The target was a bacterial protein containing a PIN domain. Its site combined helices, neighbouring strands and loops, and the C-terminal tail, and the binder was an antibody Fv.

Target sequence: MRVVLDTNILISALLVETSTAAKLIVAWRLGAFTLVSSETQIDELARVTRYPKIRERLAPAIAGRLINQIREMAYCIDTLPPIDVSPDPYDNYLLAMAVTASADYLVTGDKQDLLALNRYEGTKIVSLREFLAFTRVLSA

Starting design: VH: QVQLVQSGAEVKKPGASVKVSCKAFGYTYTYSIIHWVRQAPGQGLEWVGWIIFQFGSTNYAQKFQGRVTMTRDTSISTAYMELSRLRSDDTAVYYCARQSEDNLGMDIWGQGTMVTVSS VL: DIQMTQSPSSVSASVGDRVTIACRASESVQKNLNWYQQRPGKAPQLLIYAASRLHSGVPSRFSGSGSGTDFTLTINSLQPEDFATYYCQQAIDSSRTFGGGTKLEIK

This is the structural model for those sequences.
Amino acid sequence: MRVVLDTNILISALLVETSTAAKLIVAWRLGAFTLVSSETQIDELARVTRYPKIRERLAPAIAGRLINQIREMAYCIDTLPPIDVSPDPYDNYLLAMAVTASADYLVTGDKQDLLALNRYEGTKIVSLREFLAFTRVLSA
Amino acid sequence: QVQLVQSGAEVKKPGASVKVSCKAFGYTYTYSIIHWVRQAPGQGLEWVGWIIFQFGSTNYAQKFQGRVTMTRDTSISTAYMELSRLRSDDTAVYYCARQSEDNLGMDIWGQGTMVTVSS
Amino acid sequence: DIQMTQSPSSVSASVGDRVTIACRASESVQKNLNWYQQRPGKAPQLLIYAASRLHSGVPSRFSGSGSGTDFTLTINSLQPEDFATYYCQQAIDSSRTFGGGTKLEIK
């Protein structure tokens, strides 16, 4: 099962270690599903985790460890095709990752334009709650 | 050091069920995958499925969907694999294996449990 | 379903030889490929994870290489204890498919 996680879910997992997002990252590290990523997403993680407001809440070593794990273990895409489906370019690179990897799911909590698509080229676009209900990766 | 100790050999008739246990000794983490892998006599390794010990979530090989159930009891650090509607080609050694804390490899293996299905 | 194909199914070699075992995946597994050694009558043991990283305590004569779909295990200067069956195994998705195995026998 190949999954694109919205970058905000990755940031939330780093910031709140008891969150559902953090438990999902544990499940990924254990290999319960395939995380799809790209240099674009890795660069965004590196930039956002260096913001002063984020650095106050998040040790750089913790962010660096996740970035290194993504480089080593995730299904990483080198080159993203151009996608112009959403006016938000951050939506479009998530769709590009999903299409290129033939992802089963794109998981986002706050991207209404993506959630309204429901599906794009075989990828289901779902909330985190929907993803957990469909896949049961965190429950018996 | 972590050790995995499995329940003893079993002889079953076709149509029966078998439940194999796998108890962890020495060191227990709550976030761990336990895999089940079988090997028929003279054959290769066949992955049956896994359970995430903390969450109880499972994943089964397509071949075993509907016949296998994996469970665990966190209070005694024990994982279980139950296989139903047994047939003669289910005769195999069944291993449990712990996934490494640091990588995706299976770094600790139980001794194996021989399950023989014969009429 | 990701299928893993190993070749050869068996190989005969002498102590001191260099042996290469191939593993091919039906689709890209990136670097998420493990190698196991199984001696007769024993449980498998992890040799290599992440295509090329040696598990703790594994001798340096073992090496792994490859990414994507094509992988190799190499044993440099074969030792008597290396006569065993070797399995590759993908870990890119939620399943854990093994290759069919390669039996390494003394010549």

Residues are numbered sequentially along each chain, without an antibody numbering scheme. The heavy chain lay mainly against the target's helical stretch from K23 to L30 and its tail, while the light chain met target R2, T34 and the segment from E72 to C76. Both reached target L30 and the loop after it. All structures and effects described here were computed, and none was measured by experiment.

## Mutant 1: light-chain R53H and R96N

Light-chain R53 formed a salt bridge with target E72, and light-chain R96 hydrogen-bonded to the backbone of target L30 and G31. Together, R53H and R96N were flagged with a large fall in predicted affinity, so the start remained the working design. The mutant could not be placed reliably on the target. The shorter, largely neutral replacements probably could not sustain the arginines' polar contacts, although neither mutation was tested alone.

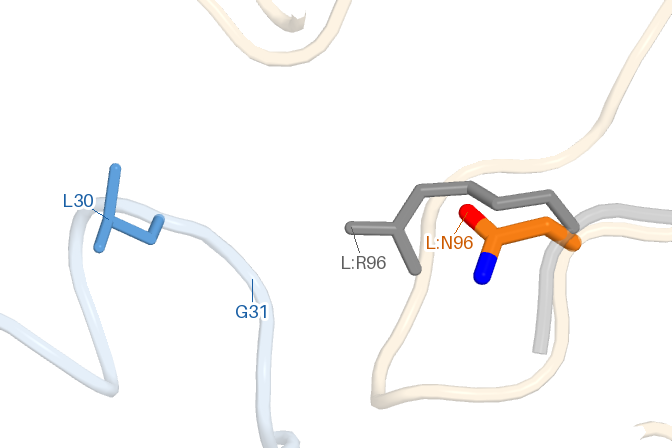
Light-chain R96N overlaid on the earlier design's pose, with the old side chain gray, the new one orange, and target L30 and G31 blue. Each close-up shows one of several predicted models, with close polar atoms joined by dashes; the text follows the consensus of the predictions, so the two can differ.

## Mutant 2: heavy-chain S32Y

S32Y enlarged a heavy-chain serine that only grazed target L30. When it was applied, predicted binding went up, and the mutant became the working design. Tyrosine made equally little contact with L30, but heavy-chain F55 gained packing against target V26. The benefit may therefore have been indirect, with the ring settling the neighbouring loops.

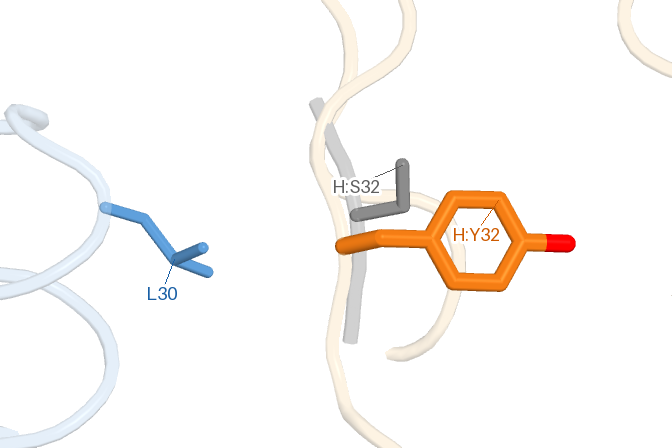
Heavy-chain S32Y beside target L30.

## Mutant 3: light-chain D93S and S95P

Light-chain D93 brushed target G31 and T34, whereas light-chain S95 had no persistent target contact. The D93S and S95P substitutions greatly reduced predicted affinity and were set aside. S93 still brushed T34, P95 found no lasting partner, and heavy-chain F55 lost its contact with target V26. Proline restricts the backbone and may have distorted CDR-L3, but this pair did not separate the two effects.

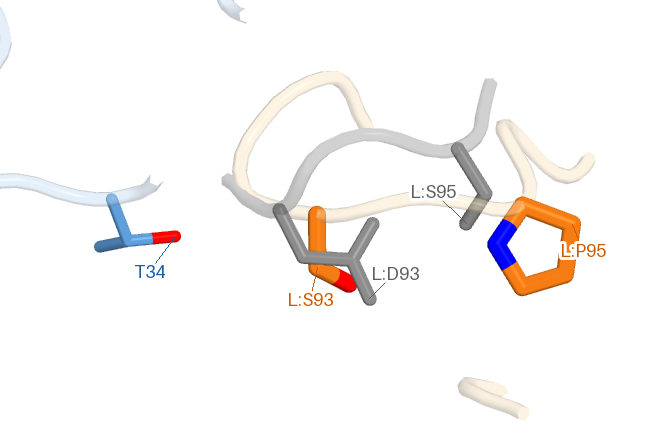
Light-chain D93S and S95P with target T34.

## Mutant 4: heavy-chain Y31N

Y31N was tried where heavy-chain Y31 rested against target V26. Binding dropped, according to the model, and tyrosine was retained. Asparagine still touched V26, while heavy-chain S57 lost a contact with target S139. A short polar side chain probably covered the hydrophobic valine less well.

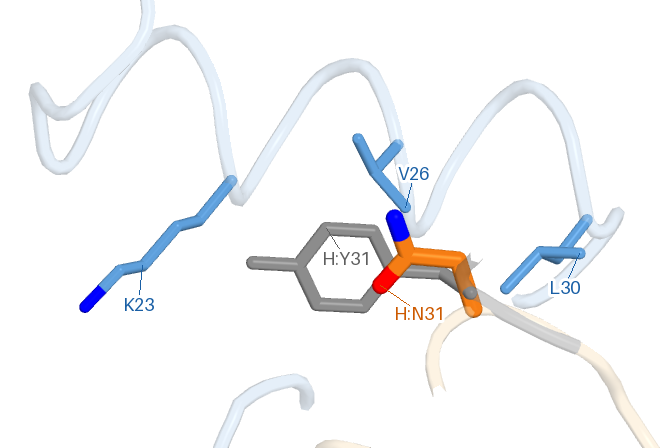
Heavy-chain Y31N with target K23, V26 and L30.

## Mutant 5: heavy-chain F55V

Heavy-chain F55 lay against target K23, V26 and L138, spanning helix and tail. For F55V, the computed verdict was much lower affinity, and phenylalanine stayed. No dependable binding geometry emerged. Valine, though hydrophobic, was presumably too short to bridge the two surfaces.

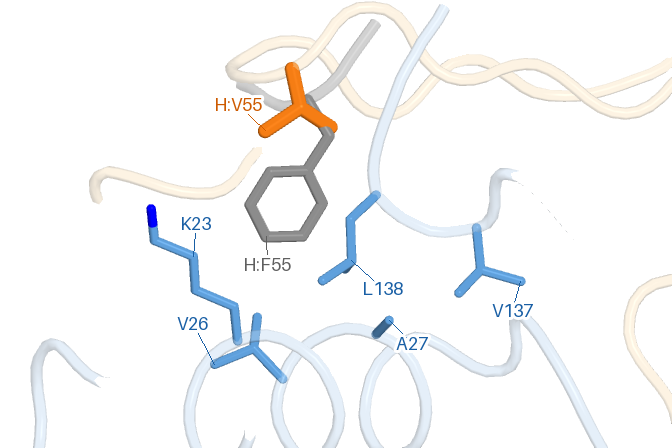
Heavy-chain F55V overlaid on the earlier design's pose, with target K23, V26, A27, V137 and L138.

## Mutant 6: heavy-chain S100T

S100T added a methyl group to a heavy-chain residue with no regular target contact. With it in place, modelled binding rose, and the mutation joined the working design. T100 only skimmed target L30, but adjacent heavy-chain E101 gained packing against target V26 and R29 and a salt bridge to R29. The branched threonine may have favored a CDR-H3 conformation that presented the glutamate to the helix.

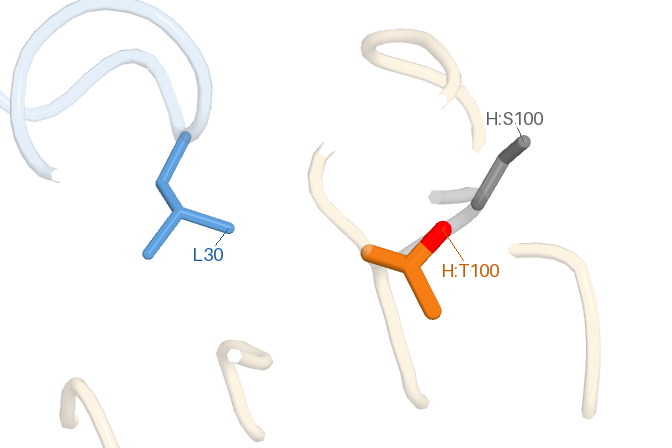
Heavy-chain S100T beside target L30.

## Mutant 7: heavy-chain L104R and light-chain D93S

Heavy-chain L104 leaned on target M73, and light-chain D93 lightly touched target G31 and T34. The L104R and D93S substitutions enhanced predicted affinity, and both were carried forward.

R104 kept the M73 contact, added one with G31, and hydrogen-bonded to the backbone of target W28 and R29. S93 remained peripheral, while light-chain N32, I92 and S94 gained packing against target M73, T34 and A32, respectively. Arginine plausibly suited the carbonyls exposed at the helix end, although the gain could not be assigned to either mutation alone. The presence of D93S here also made S95P the likelier cause of the loss in mutant 3.

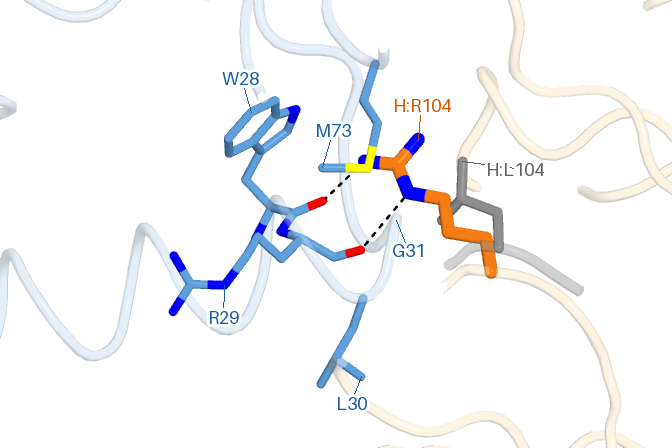
Heavy-chain L104R with target W28, R29, L30, G31 and M73.

## Mutant 8: heavy-chain Y31R

Y31R was tried at the heavy-chain tyrosine covering target V26. Binding held roughly steady in the model, and the working design was unchanged. Arginine preserved that contact and formed a salt bridge with target E17. Elsewhere, heavy-chain D102 paired with target R65, heavy-chain I52 met target A27, and light-chain A50 met target E72. Arginine's long stem may have replaced the ring better than asparagine did, but the contacts did not explain why the additions brought no gain.

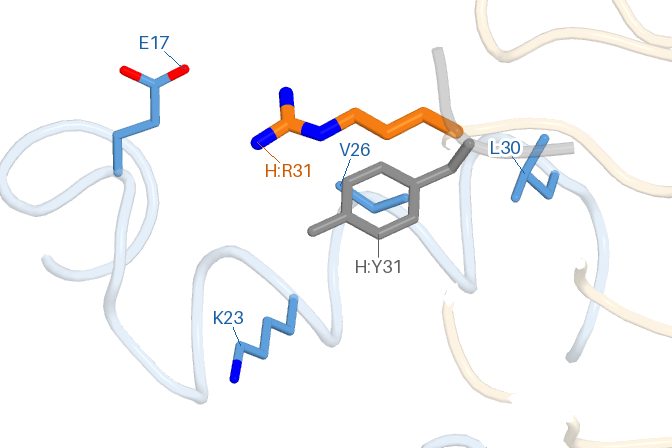
Heavy-chain Y31R with target E17, K23, V26 and L30.

## Mutant 9: heavy-chain F55M

Besides contacting target K23, V26 and L138, heavy-chain F55 shared a backbone-to-backbone hydrogen bond with target A140. F55M registered about the same predicted affinity and was not adopted. Methionine kept the packing without the hydrogen bond. Set beside valine, this suggested that hydrophobic reach mattered more than aromaticity.

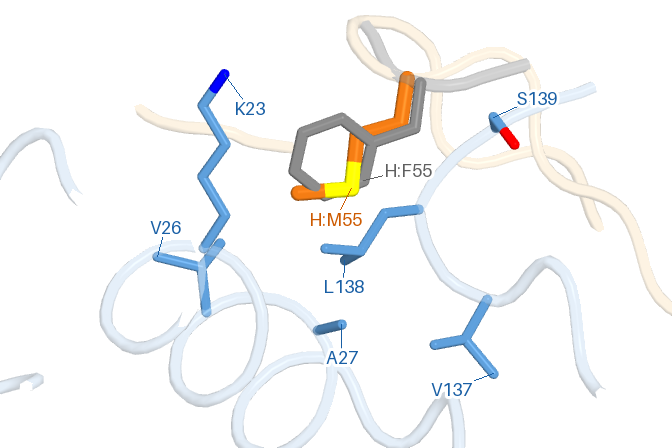
Heavy-chain F55M with target K23, V26, A27, V137, L138 and S139.

## Mutant 10: heavy-chain I33E and light-chain E27K

Heavy-chain I33 sat against target L30, and light-chain E27 formed a salt bridge with target R2. When I33E and E27K were applied, expected binding fell steeply, and neither was kept. The mutant's placement on the target was uncertain. Either a charge buried beside leucine or a lysine facing arginine could have been costly.

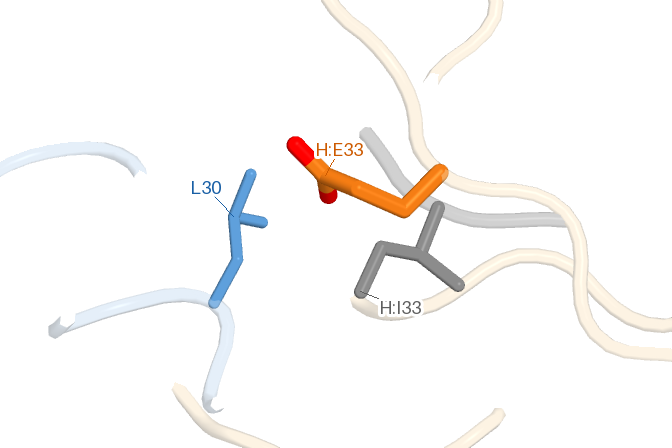
Heavy-chain I33E overlaid on the earlier design's pose, beside target L30.

## Mutant 11: heavy-chain I33L and R104F

Heavy-chain I33 contacted target L30, while heavy-chain R104 bonded to the backbone of target W28 and R29 and touched G31 and M73. The I33L and R104F substitutions reduced computed affinity and were discarded. L33 still met L30, and F104 lay against R29, L30 and M73 without hydrogen bonds. Losing those bonds was the likelier cause, though the altered shape at heavy-chain position 33 may have contributed.

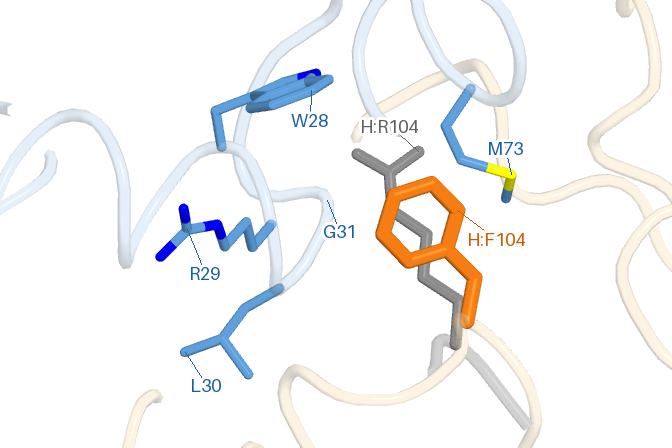
Heavy-chain R104F with target W28, R29, L30, G31 and M73.

## Mutant 12: heavy-chain G56F and light-chain I92F

Heavy-chain G56 grazed target S139 and A140. Light-chain I92 rested on target T34 and Y75, with a hydrogen bond from its backbone to T34. G56F and I92F were tried together; modelled binding dropped, and the working design stood. F56 lay against A140, F92 kept the isoleucine's contacts, and heavy-chain F55 gained contact with target A27. These contacts did not account for the decline, which might have reflected crowding or the loss of glycine's flexibility.

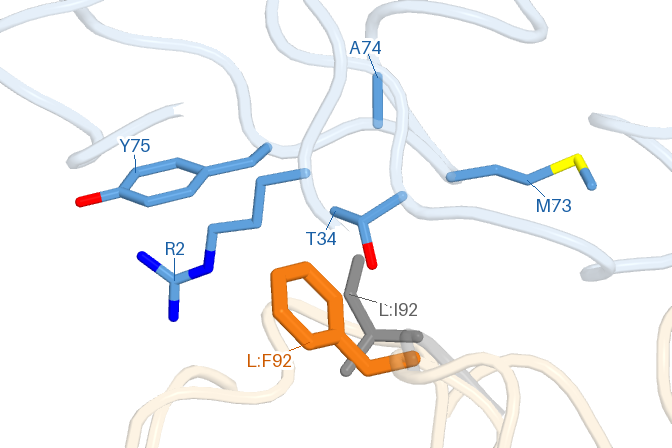
Light-chain I92F with target R2, T34, M73, A74 and Y75.

## Mutant 13: light-chain N32F

Light-chain N32 touched target M73 and hydrogen-bonded to its backbone. The affinity prediction for N32F came back essentially flat, and asparagine was retained. Phenylalanine kept only the packing. Also lost were the salt bridge from light-chain E27 to target R2 and the contacts of light-chain Q30 with target Y75 and heavy-chain R104 with M73. Burial of the ring may have compensated, but the contacts left this tolerance unexplained.

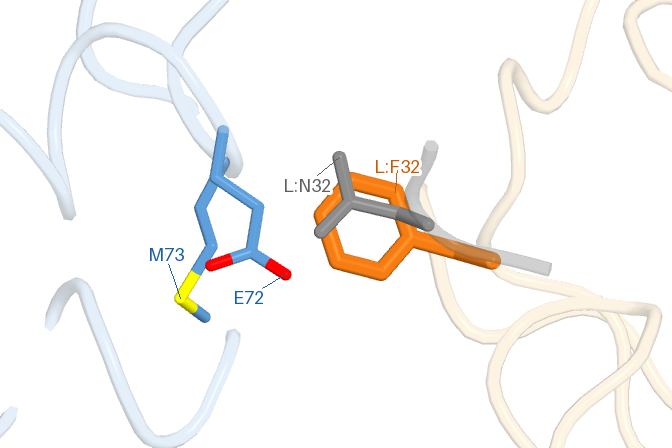
Light-chain N32F with target E72 and M73.

## Mutant 14: heavy-chain W50N and light-chain Q30W

Heavy-chain W50 covered target A32, and light-chain Q30 lay against target Y75. Once W50N and Q30W were introduced, predicted binding went down, and both were left out. N50 had no stable target contact, whereas W30 hydrogen-bonded to the backbone of target R71 and met E72 and C76. Heavy-chain I52 gained contact with target A27, and light-chain R96 lost its packing against target G31. The loss of heavy-chain W50 may have outweighed the new contacts, though the mutations were not separated.

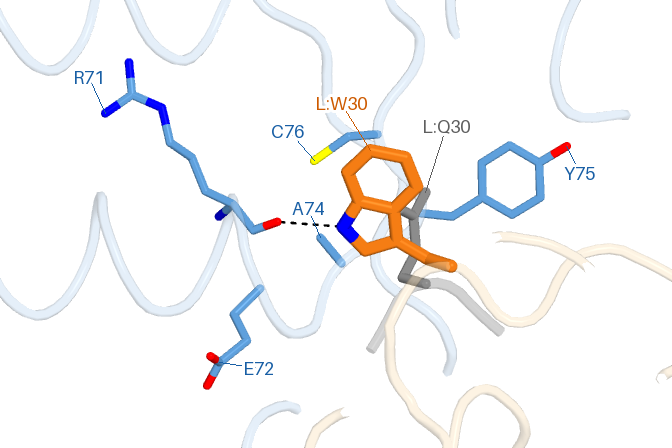
Light-chain Q30W with target R71, E72, A74, Y75 and C76.

## The final design and the target's preferences

Mutant 7 was the best of the series, with predicted binding far better than that of the start. It carried heavy-chain S32Y, S100T and L104R and light-chain D93S.

Final design: VH: QVQLVQSGAEVKKPGASVKVSCKAFGYTYTYYIIHWVRQAPGQGLEWVGWIIFQFGSTNYAQKFQGRVTMTRDTSISTAYMELSRLRSDDTAVYYCARQTEDNRGMDIWGQGTMVTVSS VL: DIQMTQSPSSVSASVGDRVTIACRASESVQKNLNWYQQRPGKAPQLLIYAASRLHSGVPSRFSGSGSGTDFTLTINSLQPEDFATYYCQQAISSSRTFGGGTKLEIK

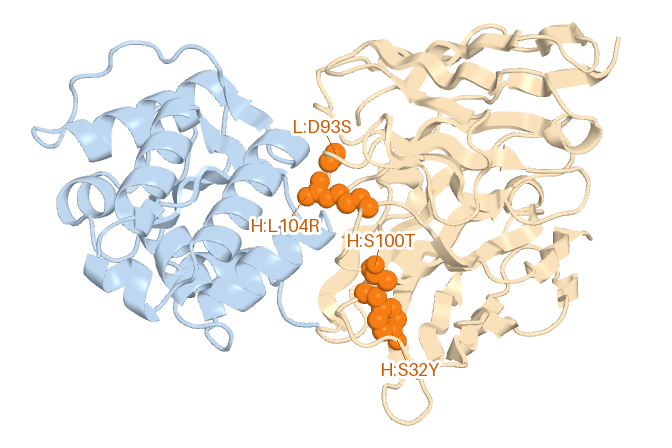
The whole final complex, with the target pale blue, the binder pale orange, and side chains that differ from the start as orange spheres.

The predictions favored hydrophobic cover around target L30 and A32, supplied by heavy-chain I33, I52 and W50, together with hydrogen-bond donors for the target backbone from W28 to G31, supplied by heavy-chain Q99 and R104 and light-chain R96. They preferred a large side chain at heavy-chain 31, tyrosine or arginine, and a long hydrophobic one at heavy-chain 55, phenylalanine or methionine. Heavy-chain Y32 and T100 appeared to help indirectly. Complementary charges paired heavy-chain E101 with target R29 and light-chain R53 with target E72.

The predictions argued against short side chains at heavy-chain 31 and 55. Less certainly, because the evidence came from paired mutations, they also disfavored replacing the interface arginines or heavy-chain W50, placing charge at heavy-chain 33, reversing it at light-chain 27, putting proline at light-chain 95, and adding rings at heavy-chain 56 and light-chain 92.